# Mutations at the interface of a minibinder and a bacterial dehydratase

The target, a bacterial dehydratase: MNHAPDFDRIQVGDALPAFETPPLSRLSLALYCGASGDHNPIHVDTDFAKAAGLSDVIAHGMLSMAWLGRVLTDWAPPSALREFGVRFSAVTHVGDRITCSSQVLEKFERAGEHCVRLALTATDQRHQVKLTGDAVIALSGPVAGASHAV

The starting minibinder, 93 residues long: GDDLPDQPVRVRYIVDGESEEVIVEIDRYAEAGAYSFLEFLMEIIARSRDLRDFVNPREDPYGDPSRPSAVGSDVRIIVEPLSPEEAAAARAR

A model of the two together, with the target as the first chain:
Amino acid sequence: MNHAPDFDRIQVGDALPAFETPPLSRLSLALYCGASGDHNPIHVDTDFAKAAGLSDVIAHGMLSMAWLGRVLTDWAPPSALREFGVRFSAVTHVGDRITCSSQVLEKFERAGEHCVRLALTATDQRHQVKLTGDAVIALSGPVAGASHAV
Amino acid sequence: GDDLPDQPVRVRYIVDGESEEVIVEIDRYAEAGAYSFLEFLMEIIARSRDLRDFVNPREDPYGDPSRPSAVGSDVRIIVEPLSPEEAAAARAR
Repeated sequence: MNHAPDFDRIQVGDALPAFETPPLSRLSLALYCGASGDHNPIHVDTDFAKAAGLSDVIAHGMLSMAWLGRVLTDWAPPSALREFGVRFSAVTHVGDRITCSSQVLEKFERAGEHCVRLALTATDQRHQVKLTGDAVIALSGPVAGASHAV
Repeated sequence: GDDLPDQPVRVRYIVDGESEEVIVEIDRYAEAGAYSFLEFLMEIIARSRDLRDFVNPREDPYGDPSRPSAVGSDVRIIVEPLSPEEAAAARAR
């Protein structure tokens, strides 16, 4: 069913609901390691991380991109996604709490769809930016049906 | 609970200028309502060697400490719904 926001009610500058992670745990990294296939020992082997000069294992970059994606999928169906891009700016450490936030940058039409572009940011508890990016979400317009009208 | 039709999409992803393309059934994840974007990314990763190689360079069993993270990299995912003709062709495979 279509739970997407109404395009006509969205304004440039609107902030979407934020998403905040619990403190990053080594357990979460181990589970993500297995689920994703990203087996780089820097993420799960503390002896390896220390030999590389770190105090502890660090988060997978793609895991943090997925957290940022929760802002999008909590707001619109995953099927509404058209573009999602990020730049990785800083490492996320065990214990970090990450706040993922977004703001509407523009509204436009593309390929017969009403679209919005969102600016995306993930920051930690010390306000250090971890990711920046943007996404394009297609919203139901006057030709509703996509949405899968029920 | 809903029986939403599968809606195949073409996904192109770009990692630091290298790209690959896959076809996935994205509405399966939307139907569940509870699925996270992480599960969507894992589906894409499972279907794409280039994204898996960026995320997990399996040819190096010890990993490369000089590339321990994605810092300084860009990732972009582009999703294109298939036309009715393209969707029919994809389902026939």

Every structure and outcome described here was predicted by computation, and none was measured.

The site combined an exposed strand edge with a neighbouring helical surface. The binder's third strand paired with the target backbone from R82 to F88, while its first helix lay across target Y32, S36, M62 and A66. Its second helix and the following loop reached toward target D38 and I42. Each mutant was made from the baseline, the best design up to that point.

## R67H

Binder R67, in the loop before the third strand, only grazed target N40. With histidine there, predicted binding was unchanged, and the starting design remained the baseline. H67 made no lasting contact, suggesting that this peripheral side chain contributed little.

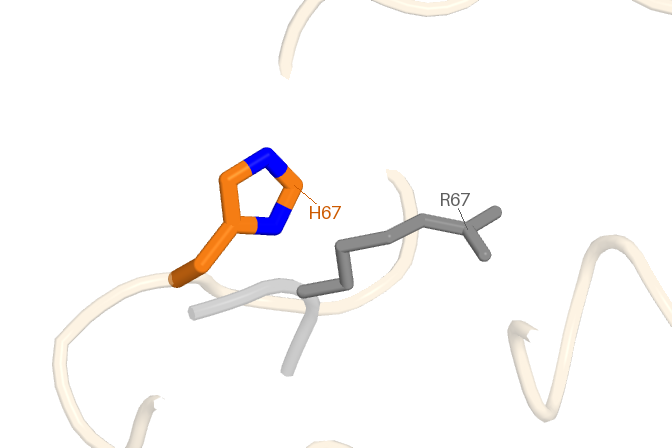
Close-up of R67H, with the old side chain gray and the new one orange; target residues, blue in other close-ups, are too distant to be drawn. Each close-up shows one of several predicted models, with close polar atoms joined by dashes; the text follows the consensus of the predictions, so the two can differ.

## R58Q

R58, on the binder's second helix, had no consistent contact with the target. Glutamine was predicted to be harmless, but was not retained. Q58 also stayed clear of the target, so the positive charge was probably dispensable.

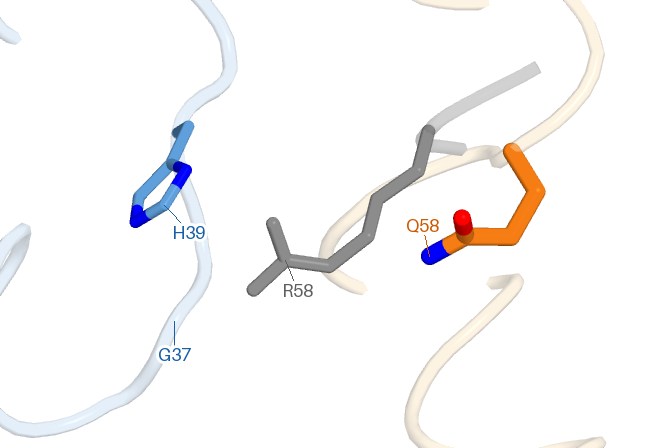
R58Q, shown with target G37 and H39.

## E59L

The next binder residue, E59, likewise lacked a steady partner. The leucine mutant scored above the baseline and replaced it. L59 settled against target M62 and F88, while binder E31 and the D60 backbone gained hydrogen bonds to target S79 and N40, respectively. Leucine probably covered a hydrophobic patch where a carboxylate would have been costly to bury.

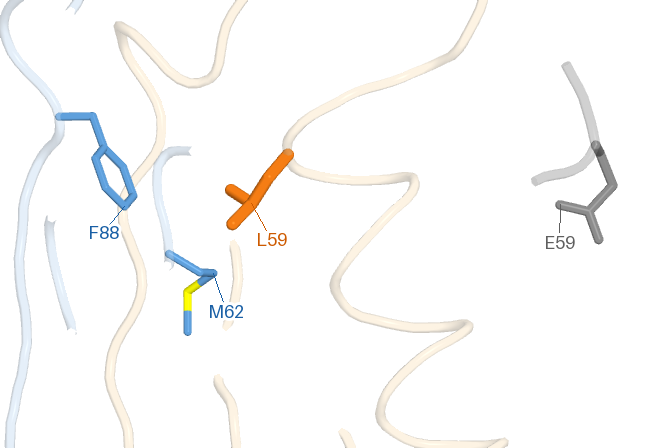
E59L with target M62 and F88, the old binder superimposed on the new pose.

## L38Y

On the binder's first helix, L38 rested against target Y32 and A66. Tyrosine was predicted to be tolerated, and the baseline kept leucine. Y38 held only the contact with target A66, so the larger ring apparently offered no net advantage.

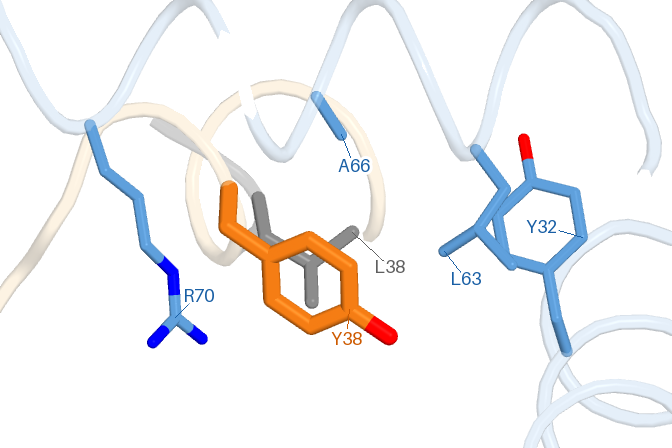
L38Y among target Y32, L63, A66 and R70.

## Y62R

Binder loop residue Y62 lay along target H39, N40 and P41. Arginine left predicted binding unchanged and was not carried forward. R62 merely brushed target H39 and N40, which suggested that the aromatic packing had been worth little.

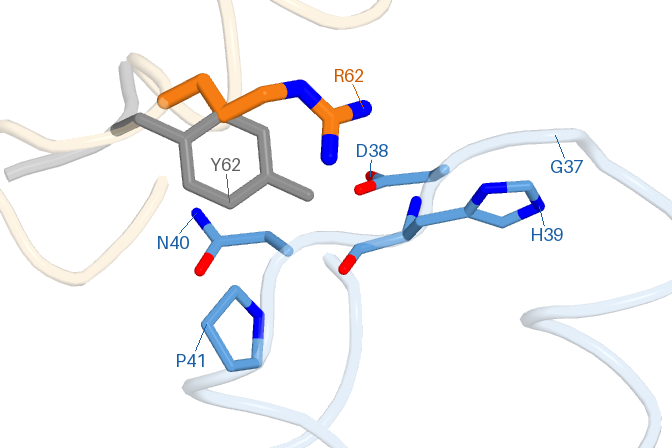
Y62R beside the target loop from G37 to P41.

## I77P

I77, in the binder's third strand, touched target M65 and shared a backbone hydrogen bond with target F84. Proline was predicted to be severely damaging and was discarded. P77 contacted both residues, but the hydrogen bond was gone. Proline has no amide hydrogen and fits poorly within a paired strand, which likely explained the large penalty.

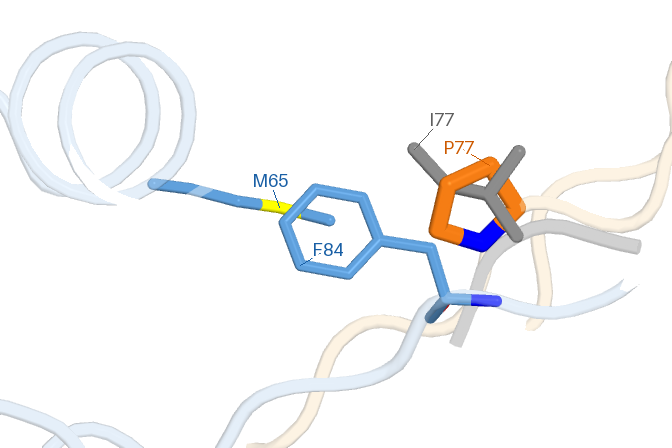
I77P with target M65 and F84.

## I45F

I45, on the binder's first helix, sat against target S36. Phenylalanine was predicted to boost binding and joined E59L in the baseline.

F45 itself only skimmed target S36, so local contacts did not explain the gain. Farther away, binder A32 met target W75 and A76, and binder G33 formed a backbone hydrogen bond with target T73, while the bonds from binder E31 to target S79 and binder N56 to target G37 disappeared. The ring may have altered how the helix and its preceding loop were seated.

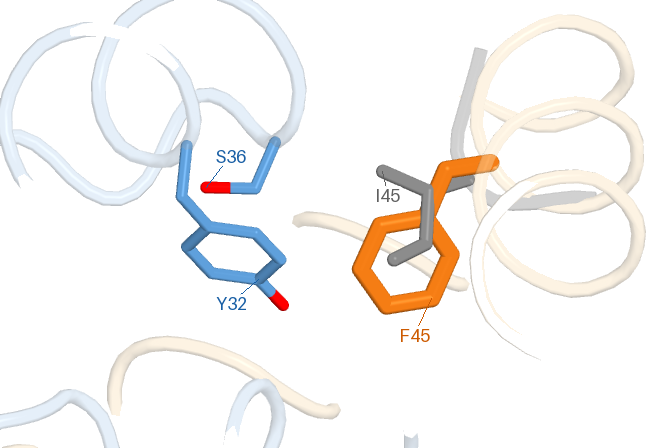
I45F near target Y32 and S36.

## L38W/L41Y/A70L/G72W

Binder L38 contacted target Y32 and A66, and binder L41 and A70 touched target M62 and F88, respectively. Binder G72 made backbone hydrogen bonds to target R87 and F88. The quadruple mutant scored far below the baseline and was dropped.

The binder shifted. Its W38 and Y41 found additional helical contacts, but L70 left target F88, and W72 lay against target F88, A90 and V91 without the glycine's hydrogen bonds. The binder's A32 and G33 contacts also vanished. The added bulk probably disturbed the strand pairing, though no single mutation could be blamed.

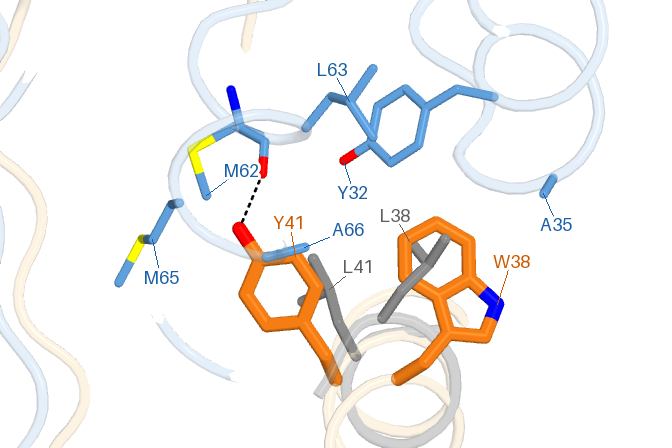
L38W and L41Y with target Y32, A35, M62, L63, M65 and A66.

## V75I

Binder V75, in the third strand, nestled among target M62, M65 and F88 and paired with the backbone of target V86. Isoleucine reduced predicted binding, so valine stayed. I75 preserved all those interactions, yet binder A32 and G33 lost theirs. The pocket may have been too snug to take an extra carbon without nudging the binder.

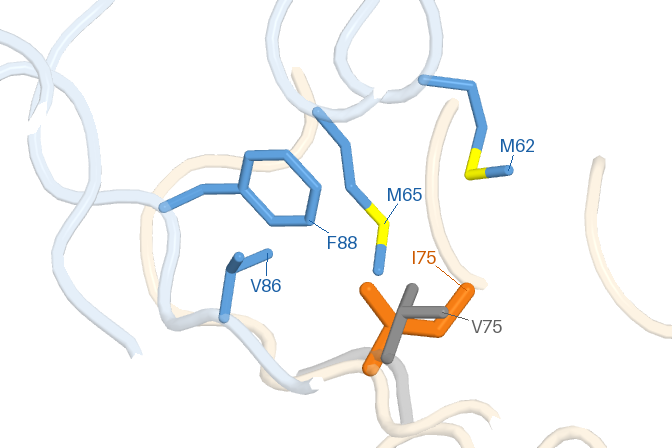
V75I with target M62, M65, V86 and F88.

## A30R/E31A/M42A/Y62R

Binder loop residues A30 and E31 lightly touched target P77 and P78. M42, on the binder's first helix, covered target Y32, A35 and S36, and binder Y62 met target N40. Together the mutations were predicted to be harmful, and none was kept.

Binder R62 still reached target N40, but R30, A31 and A42 had no stable partners, and the A32 and G33 contacts were lost. Since Y62R alone had been tolerated on an earlier baseline, removal of the methionine's packing was a plausible cause, although it was not tested separately.

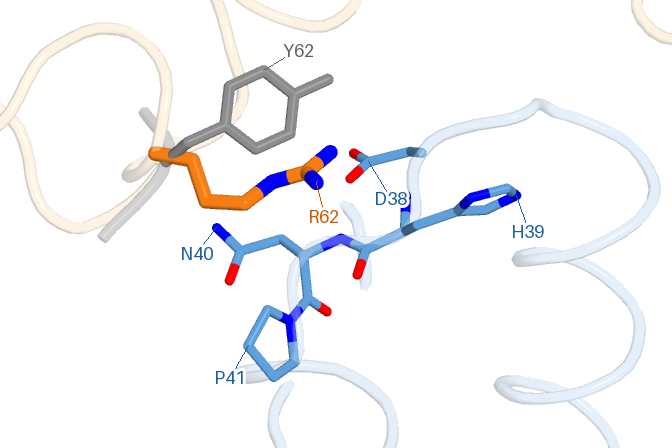
Y62R in the combined mutant, with target D38, H39, N40 and P41.

## V71M

Just before the binder's third strand, V71 leaned on target S89, A90 and V91. Methionine was predicted to diminish binding and was set aside. M71 had the same partners, while binder A32 and G33 again let go. Local contacts gave no explanation, though a flexible side chain may have steadied the strand entrance less well.

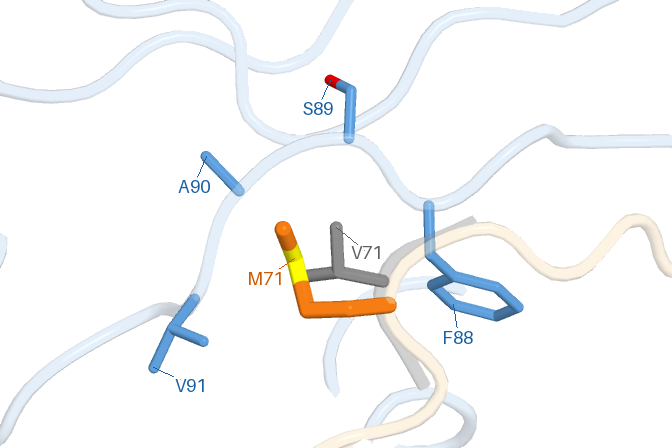
V71M beside target F88, S89, A90 and V91.

## D74G

D74, in the binder's third strand, lay against target R87 and formed a salt bridge with it. The glycine mutant scored below the baseline, which stood. G74 scarcely reached target V86 and R87, and the binder's A32 and G33 contacts were absent. Losing the side chain probably both removed packing and loosened the strand.

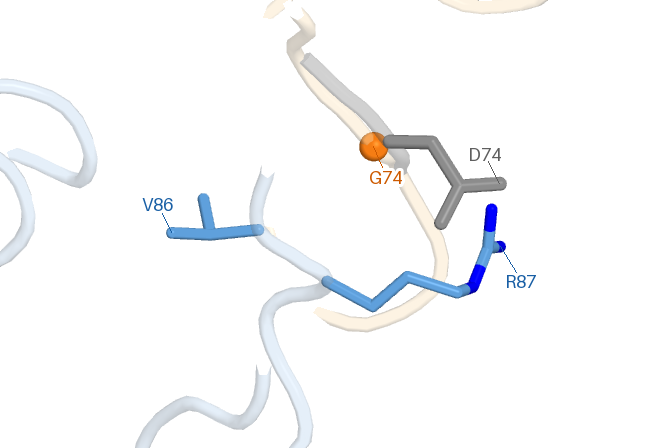
D74G with target V86 and R87.

## D74E

The same binder aspartate, paired with target R87, was next lengthened to glutamate. Predicted binding was unchanged, and the baseline kept aspartate. E74 stayed against target R87 without the salt bridge, implying that having a side chain there mattered more than the charge pair.

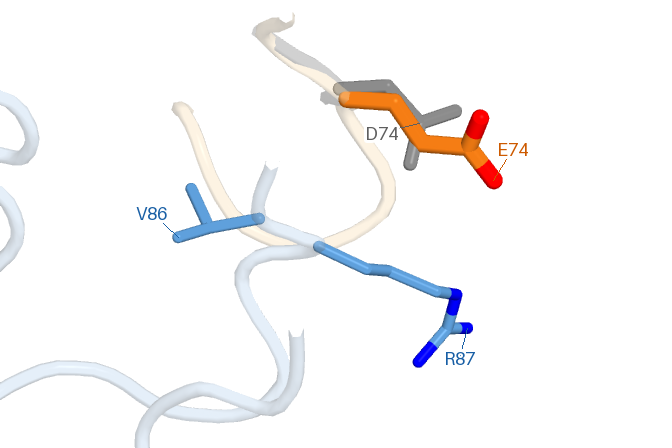
D74E with target V86 and R87.

## Y35W

Y35, in the loop leading into the binder's first helix, rested on target P78. Tryptophan was predicted to be damaging and was not adopted. W35 still met target P78, but nearby binder A32 and G33 disengaged, perhaps because the loop could not accommodate the larger ring.

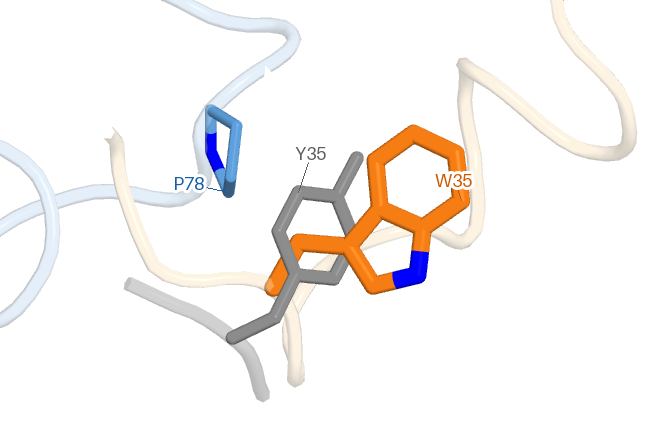
Y35W next to target P78.

## N56E

On the binder's second helix, N56 hydrogen-bonded to the backbone of target S36 and touched target D38. Predicted binding was reduced with glutamate, so asparagine remained. E56 bonded to the backbone of target D38 instead, bringing two negative charges close together, which was probably unfavorable. Binder E31 regained target S79, while binder A32 and G33 lost their hold.

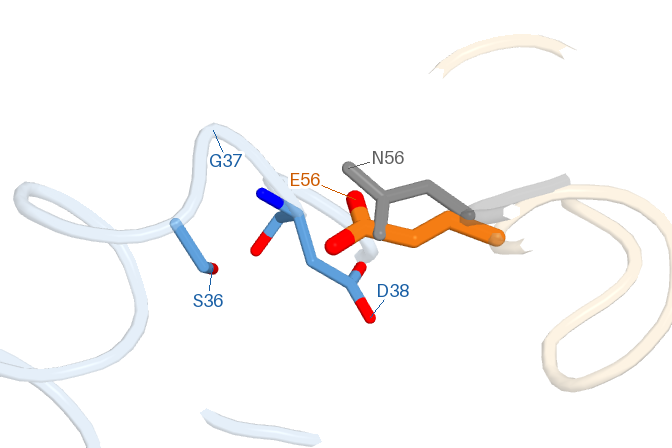
N56E with target S36, G37 and D38.

## Y13F/Y29N/A32P/D74T

Binder Y13, in the first strand, grazed target M62, and binder loop residue Y29 had no regular partner. Binder A32 touched target W75 and A76, and binder D74 held its salt bridge to target R87. The combination was predicted to be advantageous and became the baseline.

Binder P32 kept the alanine's contacts and added target H3 and P77, while binder T74 lay against target R87 without a charge pair. Binder F13 and N29 remained marginal to the interface. Proline may have stiffened the loop, and threonine suits strands, but their contributions could not be separated from those of the other mutations.

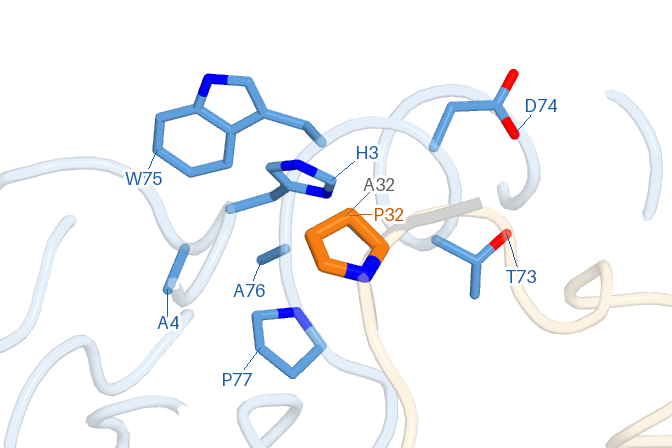
A32P with target H3, A4 and T73 through P77.

## The final design: Y13F/Y29N/A32P/I45F/E59L/D74T

The best design of the series scored far above the start and had a confidently predicted interface.

Its sequence: GDDLPDQPVRVRFIVDGESEEVIVEIDRNAEPGAYSFLEFLMEIFARSRDLRDFVNPRLDPYGDPSRPSAVGSTVRIIVEPLSPEEAAAARAR

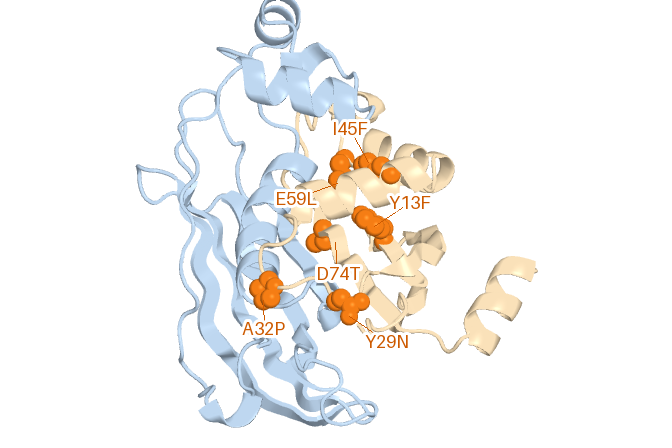
The final complex, with the target pale blue, the binder pale orange and side chains that differ from the start as orange spheres.

## What this target wants from a binder

The predictions favored an intact binder strand along target R82 to F88, with valine at binder positions 71 and 75 and an unbroken backbone hydrogen bond at I77. Position 74 appeared to need a side chain against target R87, though not a salt bridge. Beside the strand, they favored hydrophobic cover for target M62 and F88, notably from binder L59.

In the binder's first helix, F37, L38, L41 and M42 supplied nonpolar packing, and phenylalanine was preferred to isoleucine at 45. Contacts from binder positions 32 and 33 to target T73, W75 and A76 tracked with better predicted binding, although they may have reflected the overall fit rather than caused it. Binder positions 38, 58, 62 and 67 tolerated the single mutations tried.

The predictions argued against proline at binder position 77, glycine at 74, larger side chains at 35, 71 and 75, and a negative charge at 56 beside target D38. Less conclusively, they also disfavored trimming binder M42 or crowding the interface with several bulky residues at once.